The target is the UPF0738 protein Aflv_2116 from Anoxybacillus flavithermus, modelled with this sequence: MKCGKIKADIMDDGGTNMKIYVHTAEKKENGWYFLCEASLQGLQAKRHMLVDSDACAFAYILEAADAFVYVIMPKEVWGAIKEALRTNEPVFLVGNDATIELEGIHEEVAYLIENIAGNANYGEEMEQAVTAFFE

The starting design is a 71-residue minibinder: MSKKMEKIIKEYEELIKKMPPPYGKDMYEIFHDLNERYPKVEDPEDKKKLRKIMDKLLGFGKEKEKKEKKQ

In silico complex, binder last:
């Protein structure tokens, strides 16, 4: 089954308090707004990204008081990511109670895209998806 | 407890030395394992050492960028 079917079951993927999923990207005058259904109180952007290959997604790192939290950016928002890279517009994460700029996302995603190509360490599905989508 | 944490820290420090960033899915799995442990560590010194490793995992490739950002 394709990655899109997975979304309904993912809230107990061991990340009950650690994963925030972006479900929508909206373009506005001053940049892209990535929407989620979580409280962002006390979270701080860390200018780092990792790859969650099992979720076929990019993971932007936020810091909480006592843990790190992952902003999961699945394929559904990769179009917005690609456009933000092209235009160098800022990307903001919008939660229930705050908005956080995802500083450094352009450099981090560009770096990951370049290094994922041809790299078996990211898993075949993630590698192929990134290569196909980002060229 | 402290000796267990020292072993874990040493194992991950050795791993980081061998891997250029980004480390692929293994990096996410390693970081997540450490991140699950982090809030559970009670000894402040152990927590500080663990955080240092987690910061290294995130910033290993950024060491080159930090040199470029020096004014």

The site centers on target strands that expose Leu50, Phe68 and Tyr70, bordered by acidic residues such as Asp52, Asp54 and Asp66 and by a helical region carrying Tyr111 and Tyr122. The binder lays its second and third helices across this surface. All structures here are computed, so read every effect on binding as a prediction and not a measurement. Each mutant is compared with the reference, the best design up to that point.

The first mutant changes Pro22 to Gly and Glu29 to Asn, and it ranks higher. Glu29 sat near the target's Asp54, so a neutral amide plausibly relieves repulsion. Gly22 gives up most of proline's contact with target Asn115 and Tyr122, but the binder's neighboring Tyr23 now settles against target Leu50 and Tyr111, perhaps because the loop is more flexible. Either mutation could be responsible, and both enter the reference.

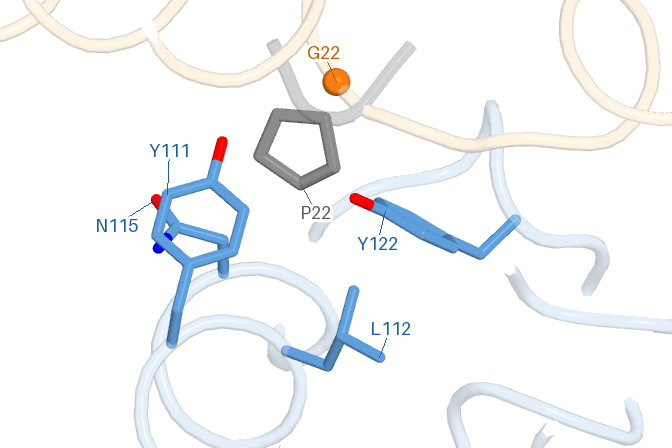
Pro22 to Gly, with the old residue gray, the new one orange, and target Tyr111, Leu112, Asn115 and Tyr122 blue. Only one of the repeated predictions is pictured each time, with dashes for its possible hydrogen bonds; a bond that most other predictions lack is treated as absent in the text.

Combining Met27 to Val, Tyr38 to His, Met54 to Leu and Glu65 to Leu gives a mutant that ranks lower. Leu65 touches the target's Tyr111 but cannot hydrogen bond to it as glutamate did. The shorter Val27 hardly reaches target Leu50, and the binder's Tyr23 loses its new contacts. The cost may be spread over several places, and none of the four is kept.

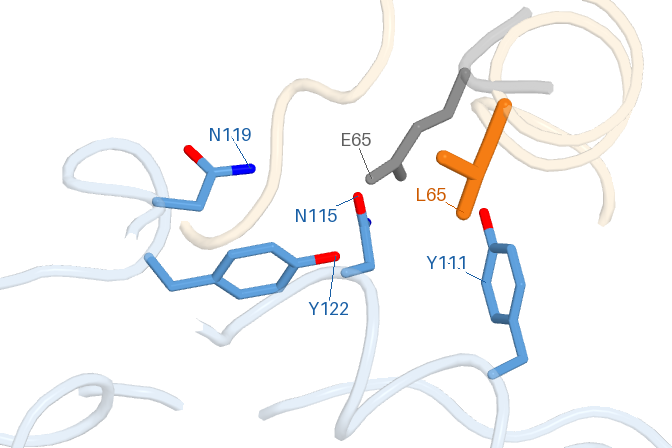
Glu65 to Leu beside target Tyr111, Asn115, Asn119 and Tyr122.

With Tyr28 to Ser and Glu65 to Phe, the binder is far less likely to bind, by the model. Tyr28 lay across target Leu50, Val51, Asp52 and Tyr70 and hydrogen bonded to Asp52. Serine manages only a bond to the Val51 backbone, probably leaving a gap. Phe65 also trades a hydrogen bond to target Tyr111 for packing. The reference stands.

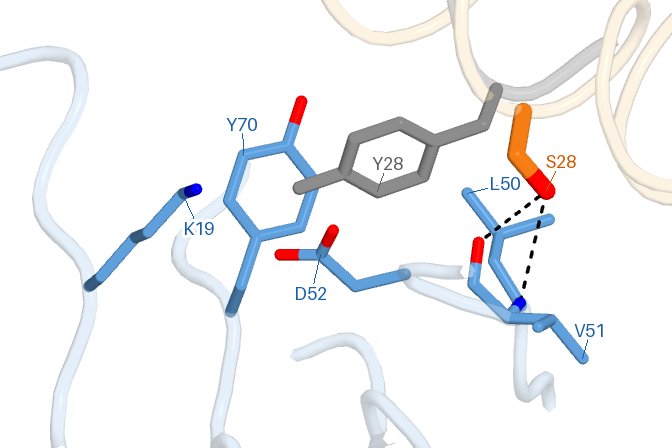
Tyr28 to Ser among target Leu50, Val51, Asp52 and Tyr70.

Tyr23 to Phe, paired with Lys62 to Arg, ranks lower and is dropped. Tyr23 nestled among target Leu50, Tyr111, Leu112 and Tyr122, whereas phenylalanine merely grazes Asn121. Arg62 keeps the salt bridge to target Glu108 and adds a bond to the backbone of Met49, so the displaced ring looks the likelier cause.

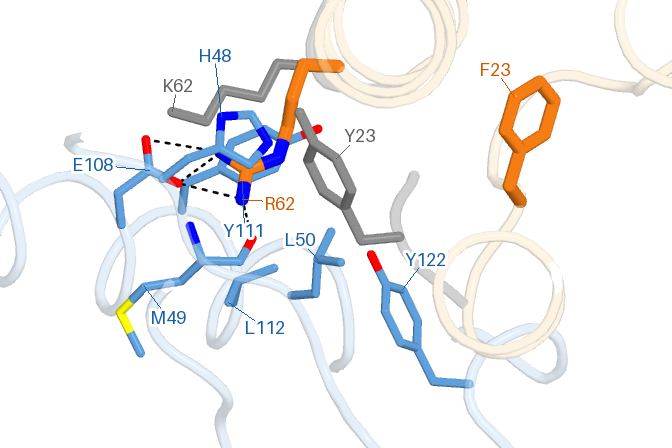
Lys62 to Arg and Tyr23 to Phe, with target Met49, Leu50, Glu108, Tyr111 and Tyr122.

His32 to Asn, on its own, ranks higher and becomes the reference. Asparagine preserves histidine's packing and hydrogen bond with target Tyr70. Meanwhile, binder residues 32, 35 and 36 all gain hydrogen bonds to the target's Asn17, while contacts with its Met18 fall away. The smaller side chain may let the helix and this target loop fit together more closely.

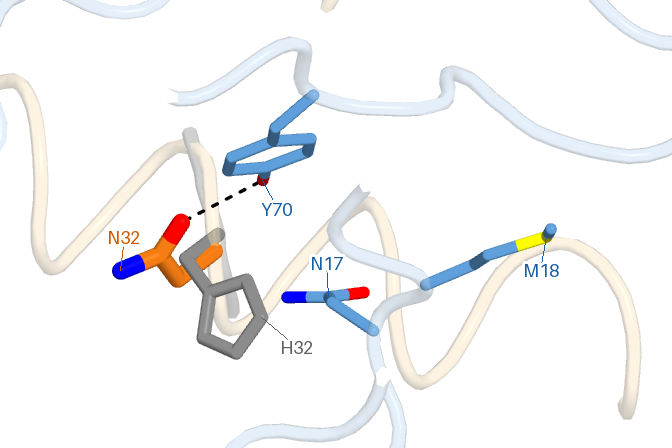
His32 to Asn near target Asn17, Met18 and Tyr70.

A mutant carrying Tyr38 to Leu and Glu68 to Ala ranks about the same. Leucine rests against target Asp66 as tyrosine did, and binder position 68 has no lasting contact in either form. Elsewhere, a new salt bridge from binder Asp55 to target Lys46 may be offset by lost packing. The reference is unchanged.

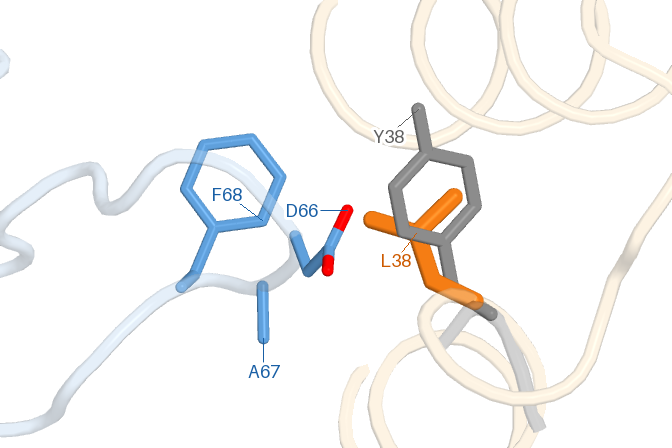
Tyr38 to Leu beside target Asp66, Ala67 and Phe68.

Tyr28 to Phe with Lys62 to Ile makes binding less likely, by the model. Phenylalanine keeps the ring's contacts but lacks the hydroxyl for bonding to target Asp52, and isoleucine cannot form the salt bridge to target Glu108. The whole binder also shifts on the target. Those polar links may help position it, though their effects cannot be separated here. Neither mutation is kept.

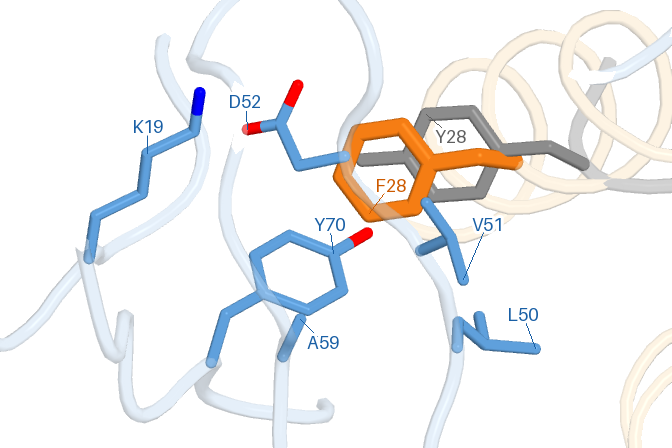
Tyr28 to Phe among target Lys19, Leu50, Asp52 and Tyr70.

Changing Tyr23 to Phe and Tyr28 to Met together ranks far lower. Phe23 touches target His48 and Leu50 but leaves Tyr111, Leu112 and Tyr122. Met28 reaches target Leu50 and Tyr70 while losing Val51 and Asp52. Hydrophobic character alone seems a poor substitute for this pair of tyrosines, and both stay.

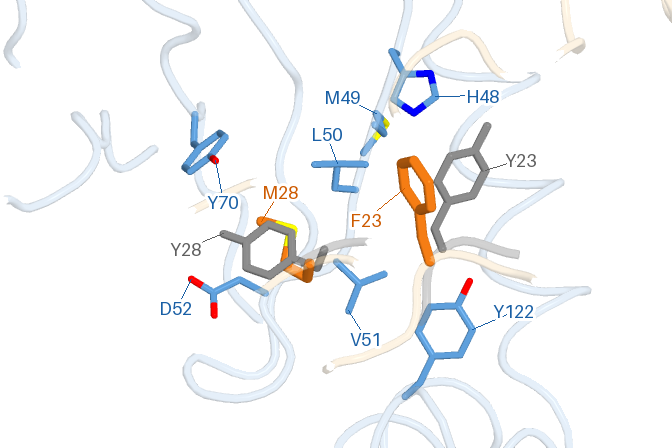
Tyr23 to Phe and Tyr28 to Met, with target His48, Leu50, Asp52, Tyr70 and Tyr122.

Tyr38 to Leu by itself leaves the ranking essentially level. Leucine holds the contact with target Asp66 and adds one with Phe68, while the binder's Leu58 moves from that ring to target Ile61. Position 38 apparently does not need an aromatic side chain, but the swap alone does not replace the reference.

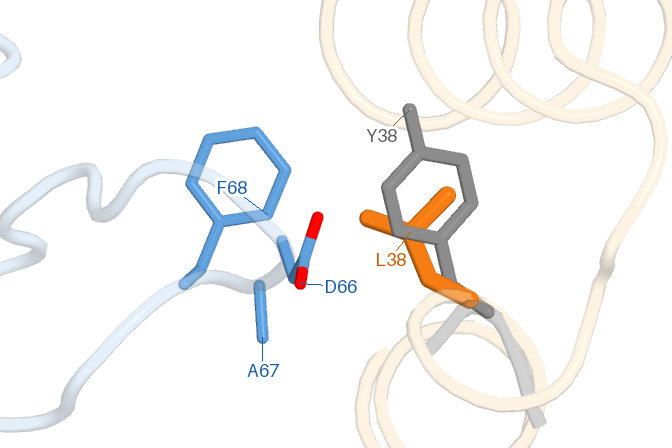
Tyr38 to Leu with target Asp66, Ala67 and Phe68.

The next mutant joins Met1 to Pro, Tyr38 to Leu, Pro39 to Ala and Ile53 to Val, and it ranks higher. Leu38 now leans on target Ala67 and Phe68, and the binder's Lys47 and Arg51 gain hydrogen bonds to the backbone of the adjoining target loop. Ala39 only brushes that loop, and positions 1 and 53 make no persistent contact. Since Leu38 alone was neutral, the gain probably needs another of the mutations; removing proline might relax the helix end. All four carry forward.

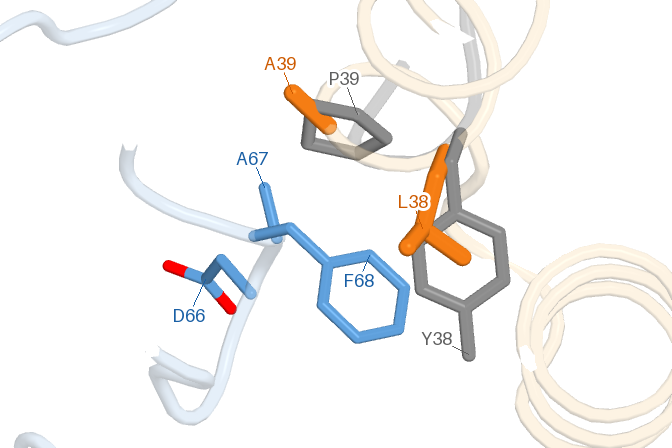
Tyr38 to Leu and Pro39 to Ala beside target Asp66, Ala67 and Phe68.

Asp46 to Glu plus Gly59 to Glu ranks slightly lower and is set aside. Glu59 gains a hydrogen bond to target His48, which glycine scarcely touched, while position 46 stays out of contact. The binder's Glu65 loses a bond to target Asn115, but the contacts do not clearly explain the dip.

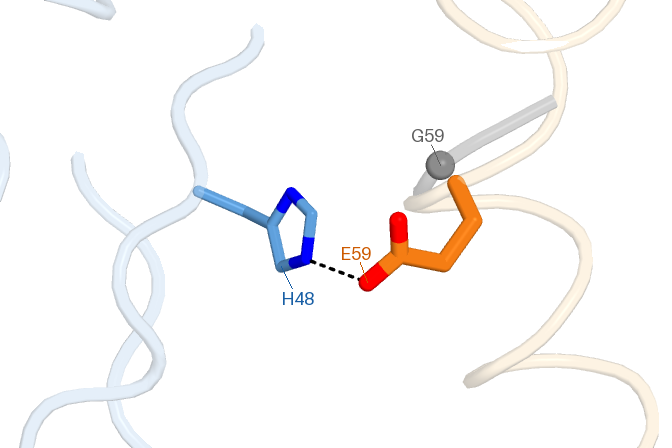
Gly59 to Glu next to target His48.

With Pro20 to His, Tyr23 to Leu, Met54 to Ile and Lys62 to Phe, the design is far less likely to bind, by the model. Ile54 still meets target Phe68, but His20 and Phe62 lose steady contact, Leu23 vacates the tyrosine's patch, and the binder sits differently. Losing both the loop's grip and the salt bridge to target Glu108 is a plausible cause. The reference holds.

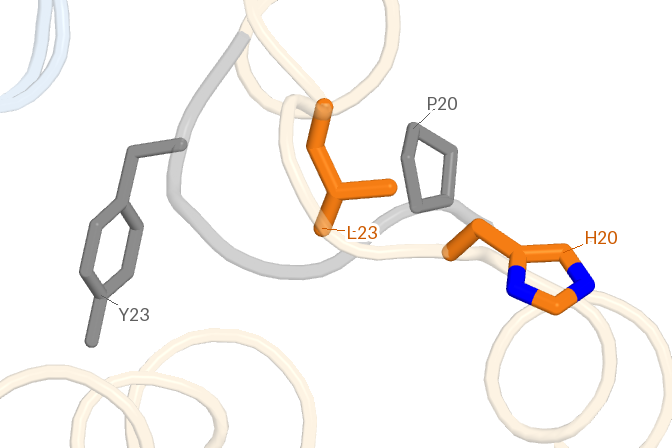
Tyr23 to Leu and Pro20 to His, with the old binder overlaid on the new pose and no target residue near enough to draw.

Lys25 to Asn with Gly59 to His ranks about level with the reference and is not adopted. Asn25 exchanges a salt bridge to target Asp54 for a hydrogen bond to Ser53, keeping its backbone bond to Asn121. His59 adds a hydrogen bond to target His48. The gains and losses may simply cancel.

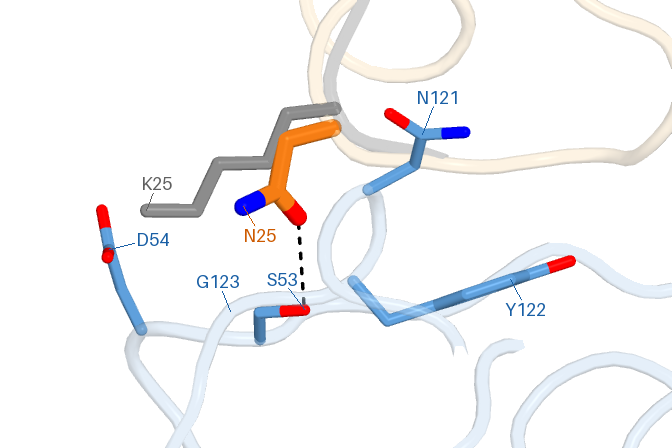
Lys25 to Asn near target Ser53, Asp54, Asn121 and Tyr122.

The mutant with Tyr28 to Leu and Ala39 to Glu ranks far lower. Leucine loses the contact with target Val51 and the hydrogen bond to Asp52. Glu39 makes new contacts but brings negative charge close to target Asp12 and Asp13. Poorer fit and repulsion could both contribute, and both mutations are discarded.

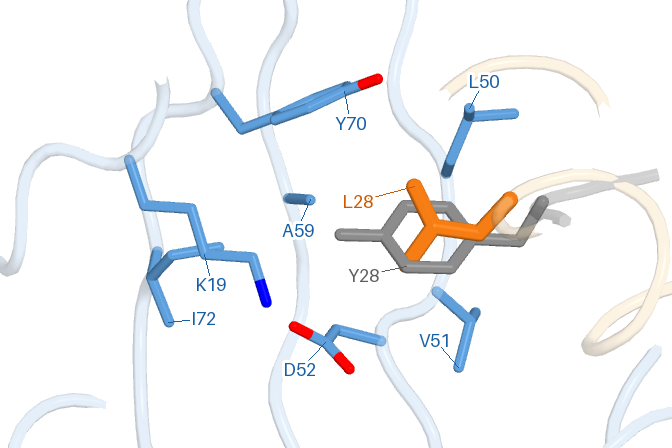
Tyr28 to Leu among target Leu50, Val51, Asp52 and Tyr70.

Gly59 to Glu, this time with Phe60 to Glu, ranks slightly higher and becomes the reference. Glu59 only skims target His48, and position 60 has no stable contact before or after. Elsewhere, binder Tyr28 gains a hydrogen bond to target Lys19, and binder Leu58 meets target Lys46. The small benefit may be indirect, especially as Glu59 also appeared in a slightly lower-ranked mutant.

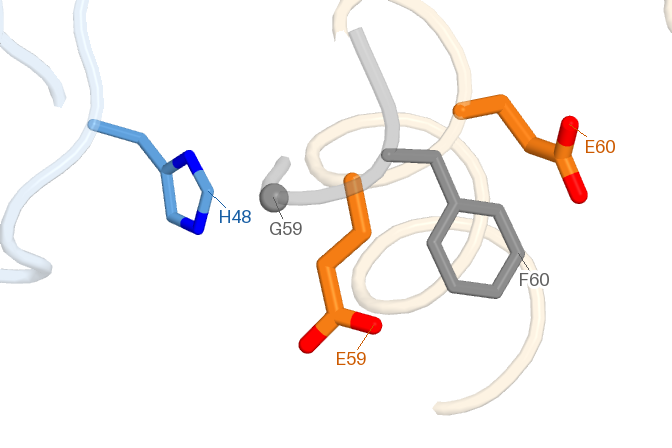
Gly59 to Glu and Phe60 to Glu, with target His48.

Lys62 to Arg alone is slightly less likely to bind, by the model. Arginine retains the salt bridge to target Glu108 and the contact with Tyr111, and adds a bond to the Glu107 backbone. However, the contacts just gained with target Lys19 and Lys46 disappear, which may outweigh the extra bond. Lysine stays.

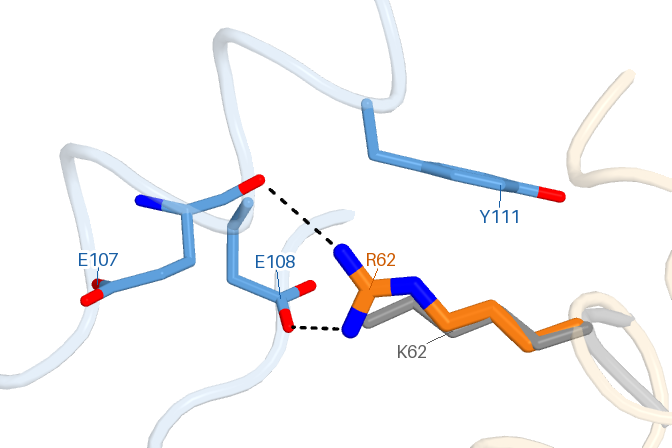
Lys62 to Arg beside target Glu107, Glu108 and Tyr111.

The best design overall carries Met1 to Pro, Pro22 to Gly, Glu29 to Asn, His32 to Asn, Tyr38 to Leu, Pro39 to Ala, Ile53 to Val, Gly59 to Glu and Phe60 to Glu. It ranks far higher than the start, and its interface is predicted with confidence.

Its sequence is: PSKKMEKIIKEYEELIKKMPPGYGKDMYNIFNDLNERLAKVEDPEDKKKLRKVMDKLLEEGKEKEKKEKKQ

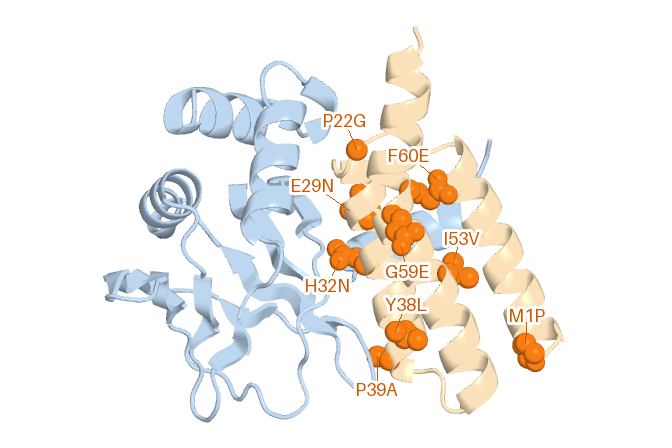
The final complex, with the target pale blue, the binder pale orange, and side chains that differ from the start as orange spheres.

Against this target, the predictions favor an aromatic center held in place by polar contacts. Binder Tyr28 covers the strand surface and hydrogen bonds to target Asp52 and Lys19, while binder Tyr23 lies against target Leu50, Tyr111 and Leu112. Every mutant replacing either tyrosine ranks lower, although each also carried other mutations. The binder's Phe31, never varied, joins Leu38 and Met54 in a hydrophobic cluster around target Phe68, with tyrosine serving about as well at 38 when tested alone.

Around that center, the predictions favor asparagine over histidine at binder position 32, working with Asn35 to engage target Asn17, and slightly prefer lysine to arginine at 62, opposite target Glu108. Glycine at 22, a neutral residue at 29 and alanine at 39 are supported only as parts of combinations. The changes to avoid, by the model, are shrinking either key tyrosine or removing its hydroxyl, replacing the charged residues at 62 and 65 with hydrophobic ones, and placing acidic side chains near the target's Asp12, Asp13 or Asp54.